Interviewer: What is the target, and where does the binder sit on it?

Designer: It is the UPF0122 protein GXY50_07440 from a Syntrophomonadaceae bacterium. The binder, a nanobody, is modelled against a mostly helical surface that mixes hydrophobic and charged side chains. Structures and outcomes alike come from a computer model's assessment of the interface, with nothing measured in a lab.

Interviewer: The target sequence is MLEKLDKLVILFDFYGPLLTERQKQVFELHYEADLGLSEVAQQMAITRQGVFDLLKRTEQALERYEEKLMLVHRFQEDRKKIEEAYLILSRPDHNNTDLIAQAADRLAQVLNTDSIPKGVDGNGF

The starting nanobody is QVQLVESGGGLVQAGGSLRLSCAASGATSGLRAVTWFRQAPGKEREFVAAVILSTGATTYLPSVKGRFTISRDNAKNTVYLQMSSLKPEDTAVYYCGGIVVDDNYDDPGEIYWGQGTQVTVSS

Co-folded model of the target and the binder:
Amino acid sequence: MLEKLDKLVILFDFYGPLLTERQKQVFELHYEADLGLSEVAQQMAITRQGVFDLLKRTEQALERYEEKLMLVHRFQEDRKKIEEAYLILSRPDHNNTDLIAQAADRLAQVLNTDSIPKGVDGNGF
Amino acid sequence: QVQLVESGGGLVQAGGSLRLSCAASGATSGLRAVTWFRQAPGKEREFVAAVILSTGATTYLPSVKGRFTISRDNAKNTVYLQMSSLKPEDTAVYYCGGIVVDDNYDDPGEIYWGQGTQVTVSS
Repeated sequence: MLEKLDKLVILFDFYGPLLTERQKQVFELHYEADLGLSEVAQQMAITRQGVFDLLKRTEQALERYEEKLMLVHRFQEDRKKIEEAYLILSRPDHNNTDLIAQAADRLAQVLNTDSIPKGVDGNGF
Repeated sequence: QVQLVESGGGLVQAGGSLRLSCAASGATSGLRAVTWFRQAPGKEREFVAAVILSTGATTYLPSVKGRFTISRDNAKNTVYLQMSSLKPEDTAVYYCGGIVVDDNYDDPGEIYWGQGTQVTVSS
């Protein structure tokens, strides 16, 4: 239950721009403002069943966008690579050339996905 | 209805570069994201890259990270895929897809596909 809510909130952070205004509103009122279905229904001027159906479709839309775009997966993989590089560089033997190369490789993979300037052909810094 | 037209494909040697363009026209209101897919002969369409137009957030297929860059020109409703360090396994028809959201409907947005542009990478 808590894992599902955490997943939905992360999905909403990335895919909220791809939701309709009604979908954003119902999600925010219920999951972020902690309103019950009847309270949301009153604020949105729809039935309680309408709120339930809209929430269900909103959750499905978020999951389907992740299936198509994988933004959350990429974010989590990049975070994992940064954490691995940090752990390598925090070792007492961090001066080992092979370990330094491994940490640099993980960081290079993160930088090459979203932070590469336009027109860079992979020439090293 | 939104229309997407790919261009910029061609024949290139391994290690070379190409820039693909995806020009959106027609009913572009509600266009919220652009994605690139590719399809090699006998294979299913494979995700390559995507961008959320409002935020600029991007994602890439792991095998093209560091070689391909997606970018956009919102004023021209055009998205680019810069491909470098091309390999023979990048040979495919490349399709751009637009994700259109209609605020009057609560279903996930449909992907509207272009007709594709051929990329051939020779060894």

Numbering runs sequentially along each chain, without an antibody scheme. What does I111E do?

Designer: It is predicted to strengthen binding. Ile111, in the binder's CDR3 loop, rests against target Lys68. Glutamate keeps that contact and adds a salt bridge, which probably outweighs binder Ile99 losing touch with target Leu69. This design becomes the current lead.

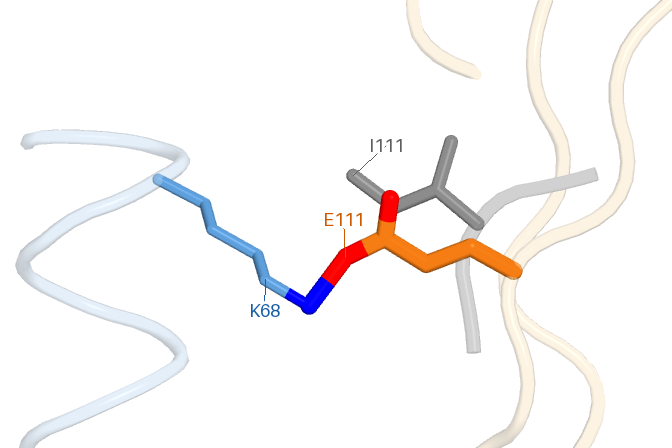
I111E beside target Lys68, with the old side chain gray, the new one orange and target residues blue. Dashes in these pictures mark polar contacts in a single prediction; the text goes by what most predictions agree on, which may be fewer bonds.

Interviewer: How about I99V+D107E, both in CDR3?

Designer: That design scores below the current lead. The smaller Val99 still meets target Tyr65, and Glu107 makes as little contact as the aspartate. Binder Ala33 gains target Leu18, but binder Asp106 loses its backbone hydrogen bond to target Gln23. Either mutation could be responsible.

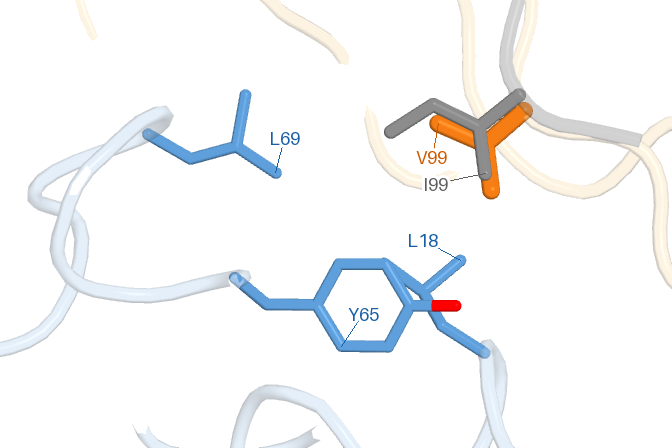
I99V with target Leu18, Tyr65 and Leu69.

Interviewer: What happens with R32N in CDR1?

Designer: Predicted affinity falls. Arg32 hydrogen-bonds to the backbone of target Pro17 and Leu19, while the shorter asparagine bonds only to Pro17. Removing a positive charge near target Lys24 apparently does not make up for that in this design.

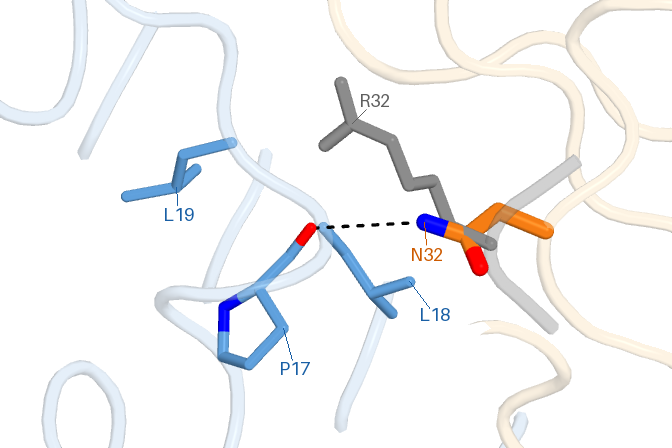
R32N with target Pro17, Leu18 and Leu19.

Interviewer: And T59F in CDR2?

Designer: It scores level with the current lead, so threonine stays. Phenylalanine keeps target Leu71 and reaches Phe14, but has no hydroxyl for the hydrogen bond to target Arg74. Binder Tyr60 loses its backbone bond to that arginine too. The added hydrophobic contact may simply offset the losses.

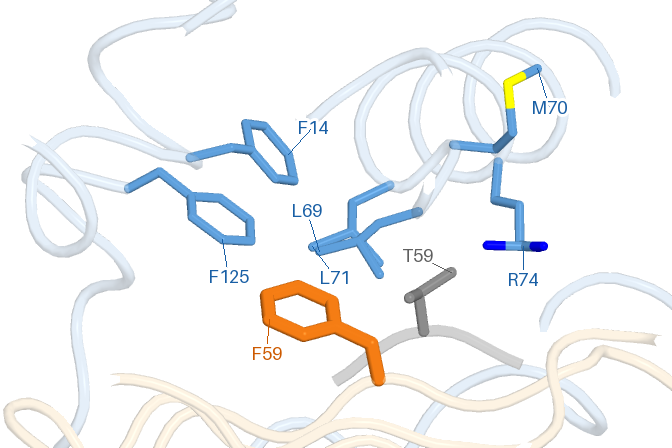
T59F with target Phe14, Leu71 and Arg74 among its neighbors.

Interviewer: What about A57I+D107G, spanning CDR2 and CDR3?

Designer: This is a better predicted binder, and both mutations join the current lead. Ala57 has no stable partner, whereas isoleucine reaches the hydrophobic side chain of target Leu71. Gly107 only grazes the target, but binder Asp103 now contacts target Thr20, and binder Asp106 hydrogen-bonds to it. Glycine may let the loop settle, though the two mutations share the result.

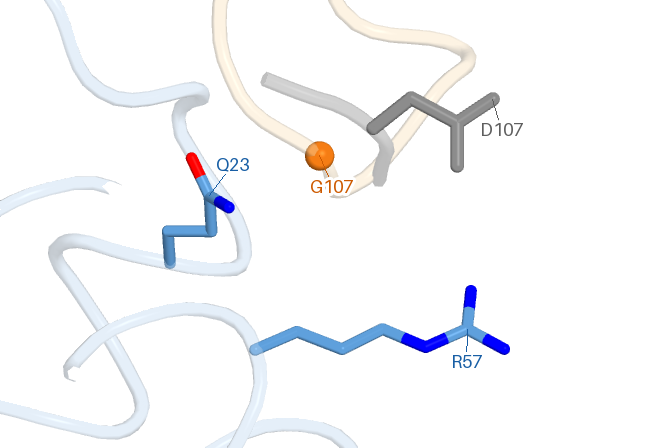
D107G with target Gln23 and Arg57.

Interviewer: Does T58Q in CDR2 change anything?

Designer: Predicted affinity holds steady, and the mutation is not kept. Both side chains merely brush target Leu71. Elsewhere, binder Asp103 slips away from target Thr20 at no evident cost.

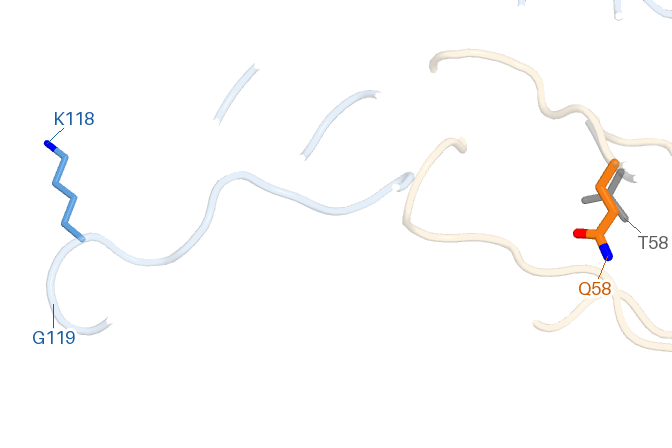
T58Q with target Lys118 and Gly119.

Interviewer: And A50G, in the same loop?

Designer: It scores about the same, leaving the current lead in place. Glycine gives up alanine's faint contact with target Leu69, while binder Thr59 picks up that leucine and binder Ile52 reaches target Tyr15. The neighbors seem able to cover for the missing methyl group.

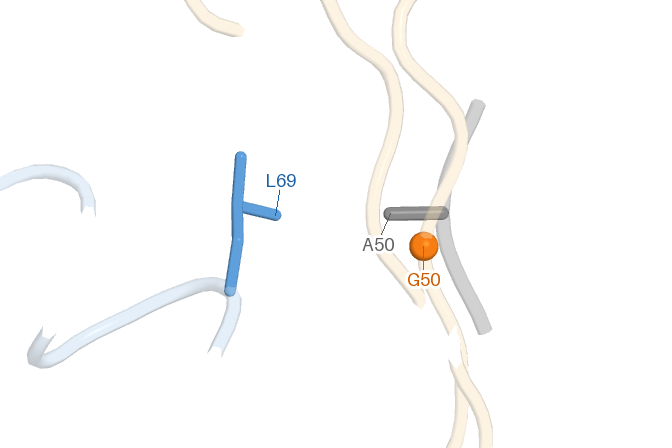
A50G with target Leu69.

Interviewer: What does D103E+D106P do in CDR3?

Designer: Predicted binding is essentially unchanged, so neither is adopted. Like the aspartate, Glu103 hydrogen-bonds to the backbone of target Glu21 and sits near its negative charge. Pro106 lies against target Arg57, giving up a salt bridge to target Arg22 and the hydrogen bond to Thr20. Those polar contacts appear replaceable, at least in this pairing.

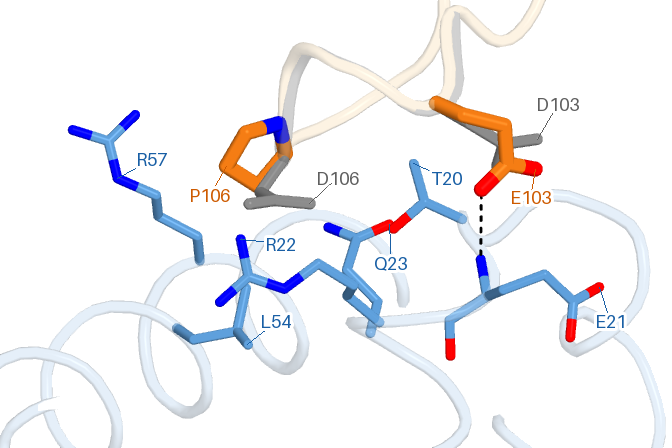
D103E+D106P with target Thr20, Glu21, Arg22, Gln23, Leu54 and Arg57.

Interviewer: How does I52L+Y105G fare?

Designer: Predicted affinity falls sharply. In CDR2, Leu52 keeps target Leu71 but trades Pro17 for Leu18. In CDR3, Tyr105 hardly meets the target, while Gly105 forms a backbone hydrogen bond to target Gln23. The whole nanobody shifts, breaking the hydrogen bonds from binder Arg32 to target Pro17 and from binder Thr59 to target Arg74.

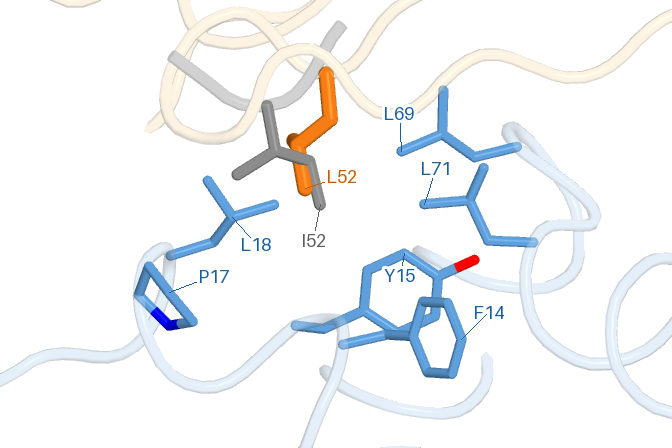
I52L with target Phe14, Tyr15, Pro17, Leu18, Leu69 and Leu71.

Interviewer: What about I52L alone?

Designer: It is a poorer predicted binder than the current lead, though less severely so. Leucine again exchanges target Pro17 for Leu18. Both side chains are hydrophobic and equal in size, so isoleucine's branching probably fits this patch better. The comparison also suggests that Y105G adds to the damage in the paired design.

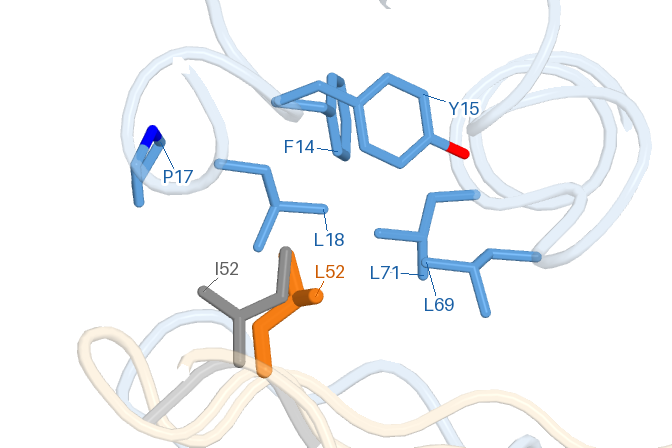
I52L among target residues including Pro17, Leu18 and Leu71.

Interviewer: And I52L+G107D?

Designer: That scores below the current lead. Leu52 makes the same exchange, the restored Asp107 has only glancing contacts, and binder Asp106 loses its hydrogen bond to target Thr20. Since I52L is unfavorable by itself, this says little about the aspartate.

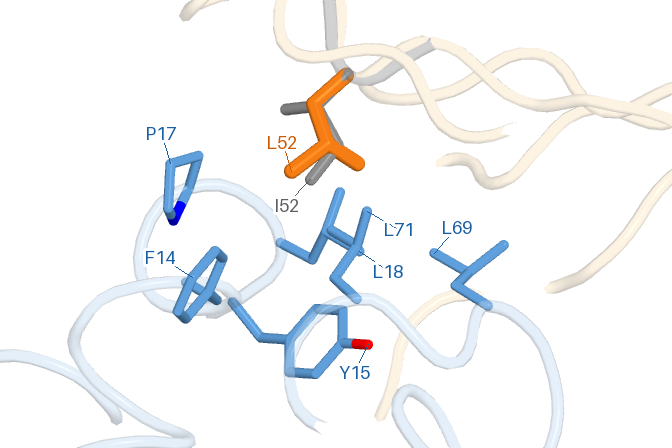
I52L with nearby target residues including Tyr15, Pro17, Leu18 and Leu71.

Interviewer: What comes of T55I+G107W?

Designer: The pair is predicted to weaken binding. In CDR2, Ile55 turns a marginal contact with target Pro17 into a firm one. Trp107 finds little to hold despite its size, while binder Asp106 loses its bond to target Thr20 and binder Pro108 leaves target Arg64. The bulky ring may disturb CDR3.

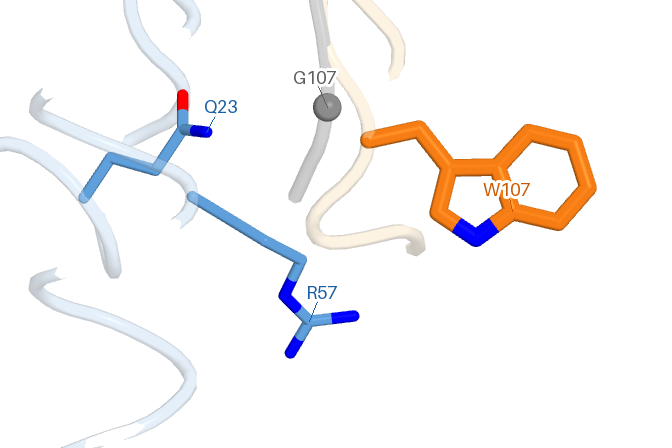
G107W with target Gln23 and Arg57.

Interviewer: And T55I+Y105W?

Designer: Predicted affinity falls here too. Ile55 again lies against target Pro17, and Trp105 skims target Thr20 just as tyrosine does. Binder Asp106 again loses its bond to that threonine. T55I is common to both designs, but never appears alone, so its role is uncertain.

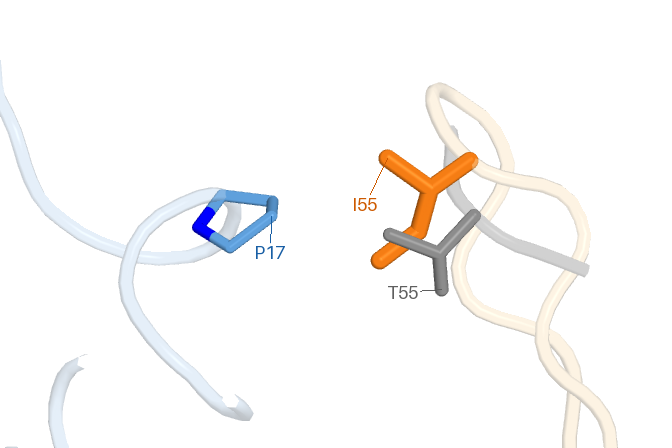
T55I with target Pro17.

Interviewer: What does I99D+V101G do in CDR3?

Designer: It scores far below the current lead. Ile99 normally covers target Tyr65, and Val101 touches target Leu18 and Thr20. With both replaced, the model cannot place the nanobody reliably, so there are no new contacts to describe. Putting a charge at one hydrophobic position and stripping the side chain from the other plausibly undermines the interface.

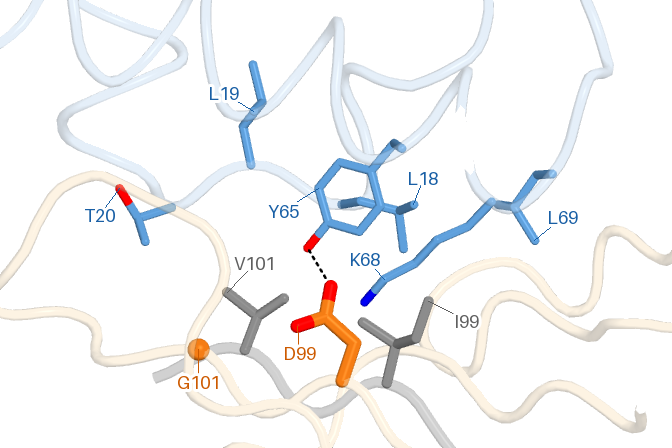
I99D+V101G with target Leu18, Leu19, Thr20, Tyr65, Lys68 and Leu69.

Interviewer: How about I99F+G109E in that loop?

Designer: It is a comparable predicted binder, and the current lead stands. Phe99 keeps target Tyr65 and adds Lys68 and Leu69. Glu109 replaces glycine's backbone hydrogen bond to target Tyr65 with bonds to Gln23 and Arg64. Meanwhile binder Ile52 leaves target Pro17, and binder Thr59 loses its bond to target Arg74. Gains and losses seem to cancel.

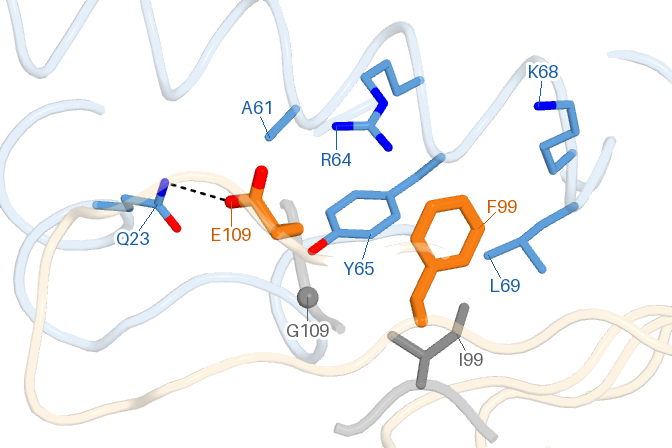
I99F+G109E with target Gln23, Ala61, Arg64, Tyr65, Lys68 and Leu69.

Interviewer: What happens with R32N+T58Q?

Designer: Predicted affinity rises, and both mutations enter the current lead. Asn32 drops the hydrogen bond to target Pro17 but removes the positive charge near target Lys24. Gln58 only brushes target Leu71 and Ser115. The new contacts lie elsewhere: binder Ala33 settles against target Leu18 and Leu69, and binder Thr35 bonds to the backbone of target Lys68, although hydrogen bonds to target Arg74 are lost.

Singly, R32N is unfavorable and T58Q neutral. The pair may act together, or Asn32 may benefit from A57I+D107G, which the single R32N design lacks. The contacts do not settle which.

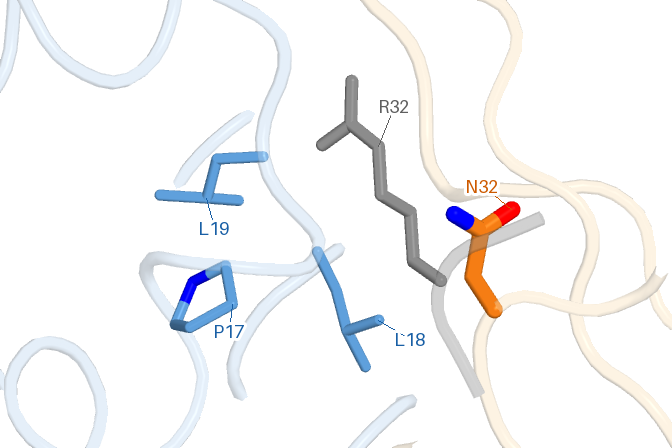
R32N beside target Pro17, Leu18 and Leu19.

Interviewer: And Q58T+G107D, restoring two starting residues?

Designer: That is predicted to weaken binding. Thr58 remains peripheral. Asp107 gains a salt bridge with target Arg57, but loses the backbone hydrogen bond that Gly107 makes to target Gln23 in the current lead. Binder Asp106 also loses its bond to target Thr20. Loop shape may matter more than the added charge pair, though neither reversion is isolated.

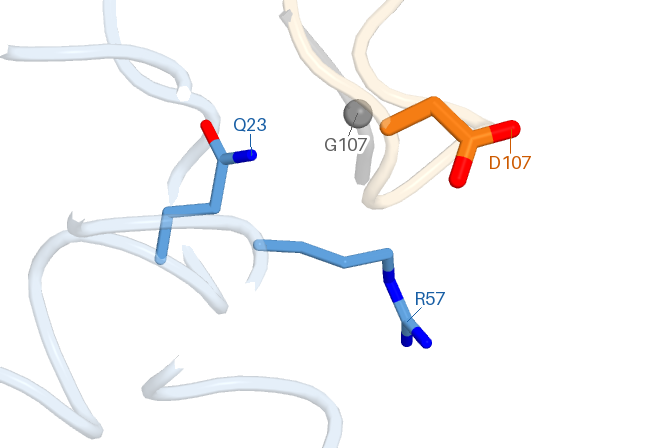
G107D with target Gln23 and Arg57.

Interviewer: What about V101A in CDR3?

Designer: It is a much poorer predicted binder. Valine sits against target Leu18, which alanine scarcely reaches. Binder Asn32 gains contact with that leucine, but binder Ile52 loses it, and binder Asp103 loses both target Thr20 and its hydrogen bond to the Glu21 backbone. Valine's two extra methyl groups probably fill space and brace the neighboring loop residues.

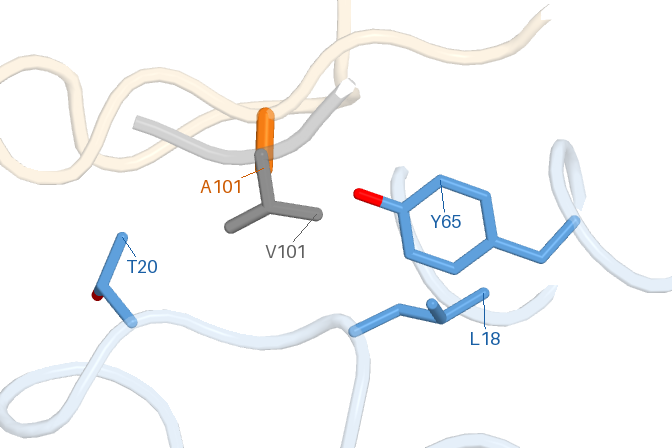
V101A with target Leu18, Thr20 and Tyr65.

Interviewer: Which design comes out best overall?

Designer: The one carrying R32N+A57I+T58Q+D107G+I111E, which scores far above the start and has a confidently predicted interface. Its sequence is QVQLVESGGGLVQAGGSLRLSCAASGATSGLNAVTWFRQAPGKEREFVAAVILSTGIQTYLPSVKGRFTISRDNAKNTVYLQMSSLKPEDTAVYYCGGIVVDDNYDGPGEEYWGQGTQVTVSS

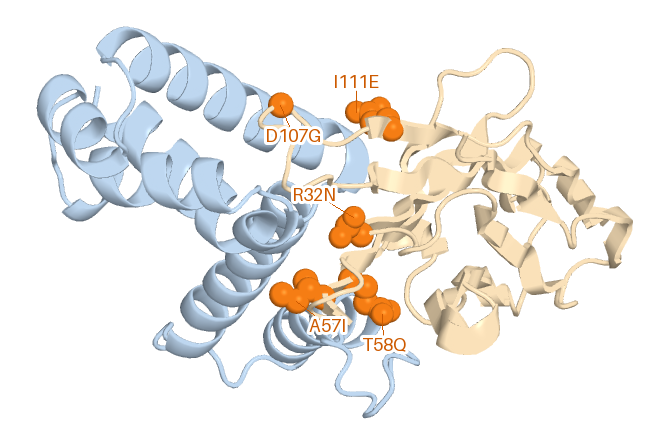
The final complex, with the target pale blue, the binder pale orange and side chains that differ from the start as orange spheres.

Interviewer: So what does this target want from a binder?

Designer: The predictions favor well-fitted hydrophobic side chains over target Leu18, Tyr65, Leu69 and Leu71. Binder Val101 and Ile52 have the clearest support, from single mutations. Binder Ala33, Ile57 and Ile99 extend that cover, and position 99 accepts phenylalanine alongside G109E.

Around that patch, they favor glutamate at binder position 111, near target Lys68 and Arg64, the latter being its salt-bridge partner in the final design. Hydrogen bonds from CDR3 to target Thr20, Glu21 and Gln23 line the polar edge. Glycine at binder position 107 looks preferable, though it is never changed alone, and binder Asn32 and Gln58 are supported only as a pair.

The predictions argue against shrinking binder Val101, alone or with a charge at position 99, and against leucine at position 52, especially with glycine at 105. They also give no reason to pursue an extra contact or salt bridge when it costs the contacts around it.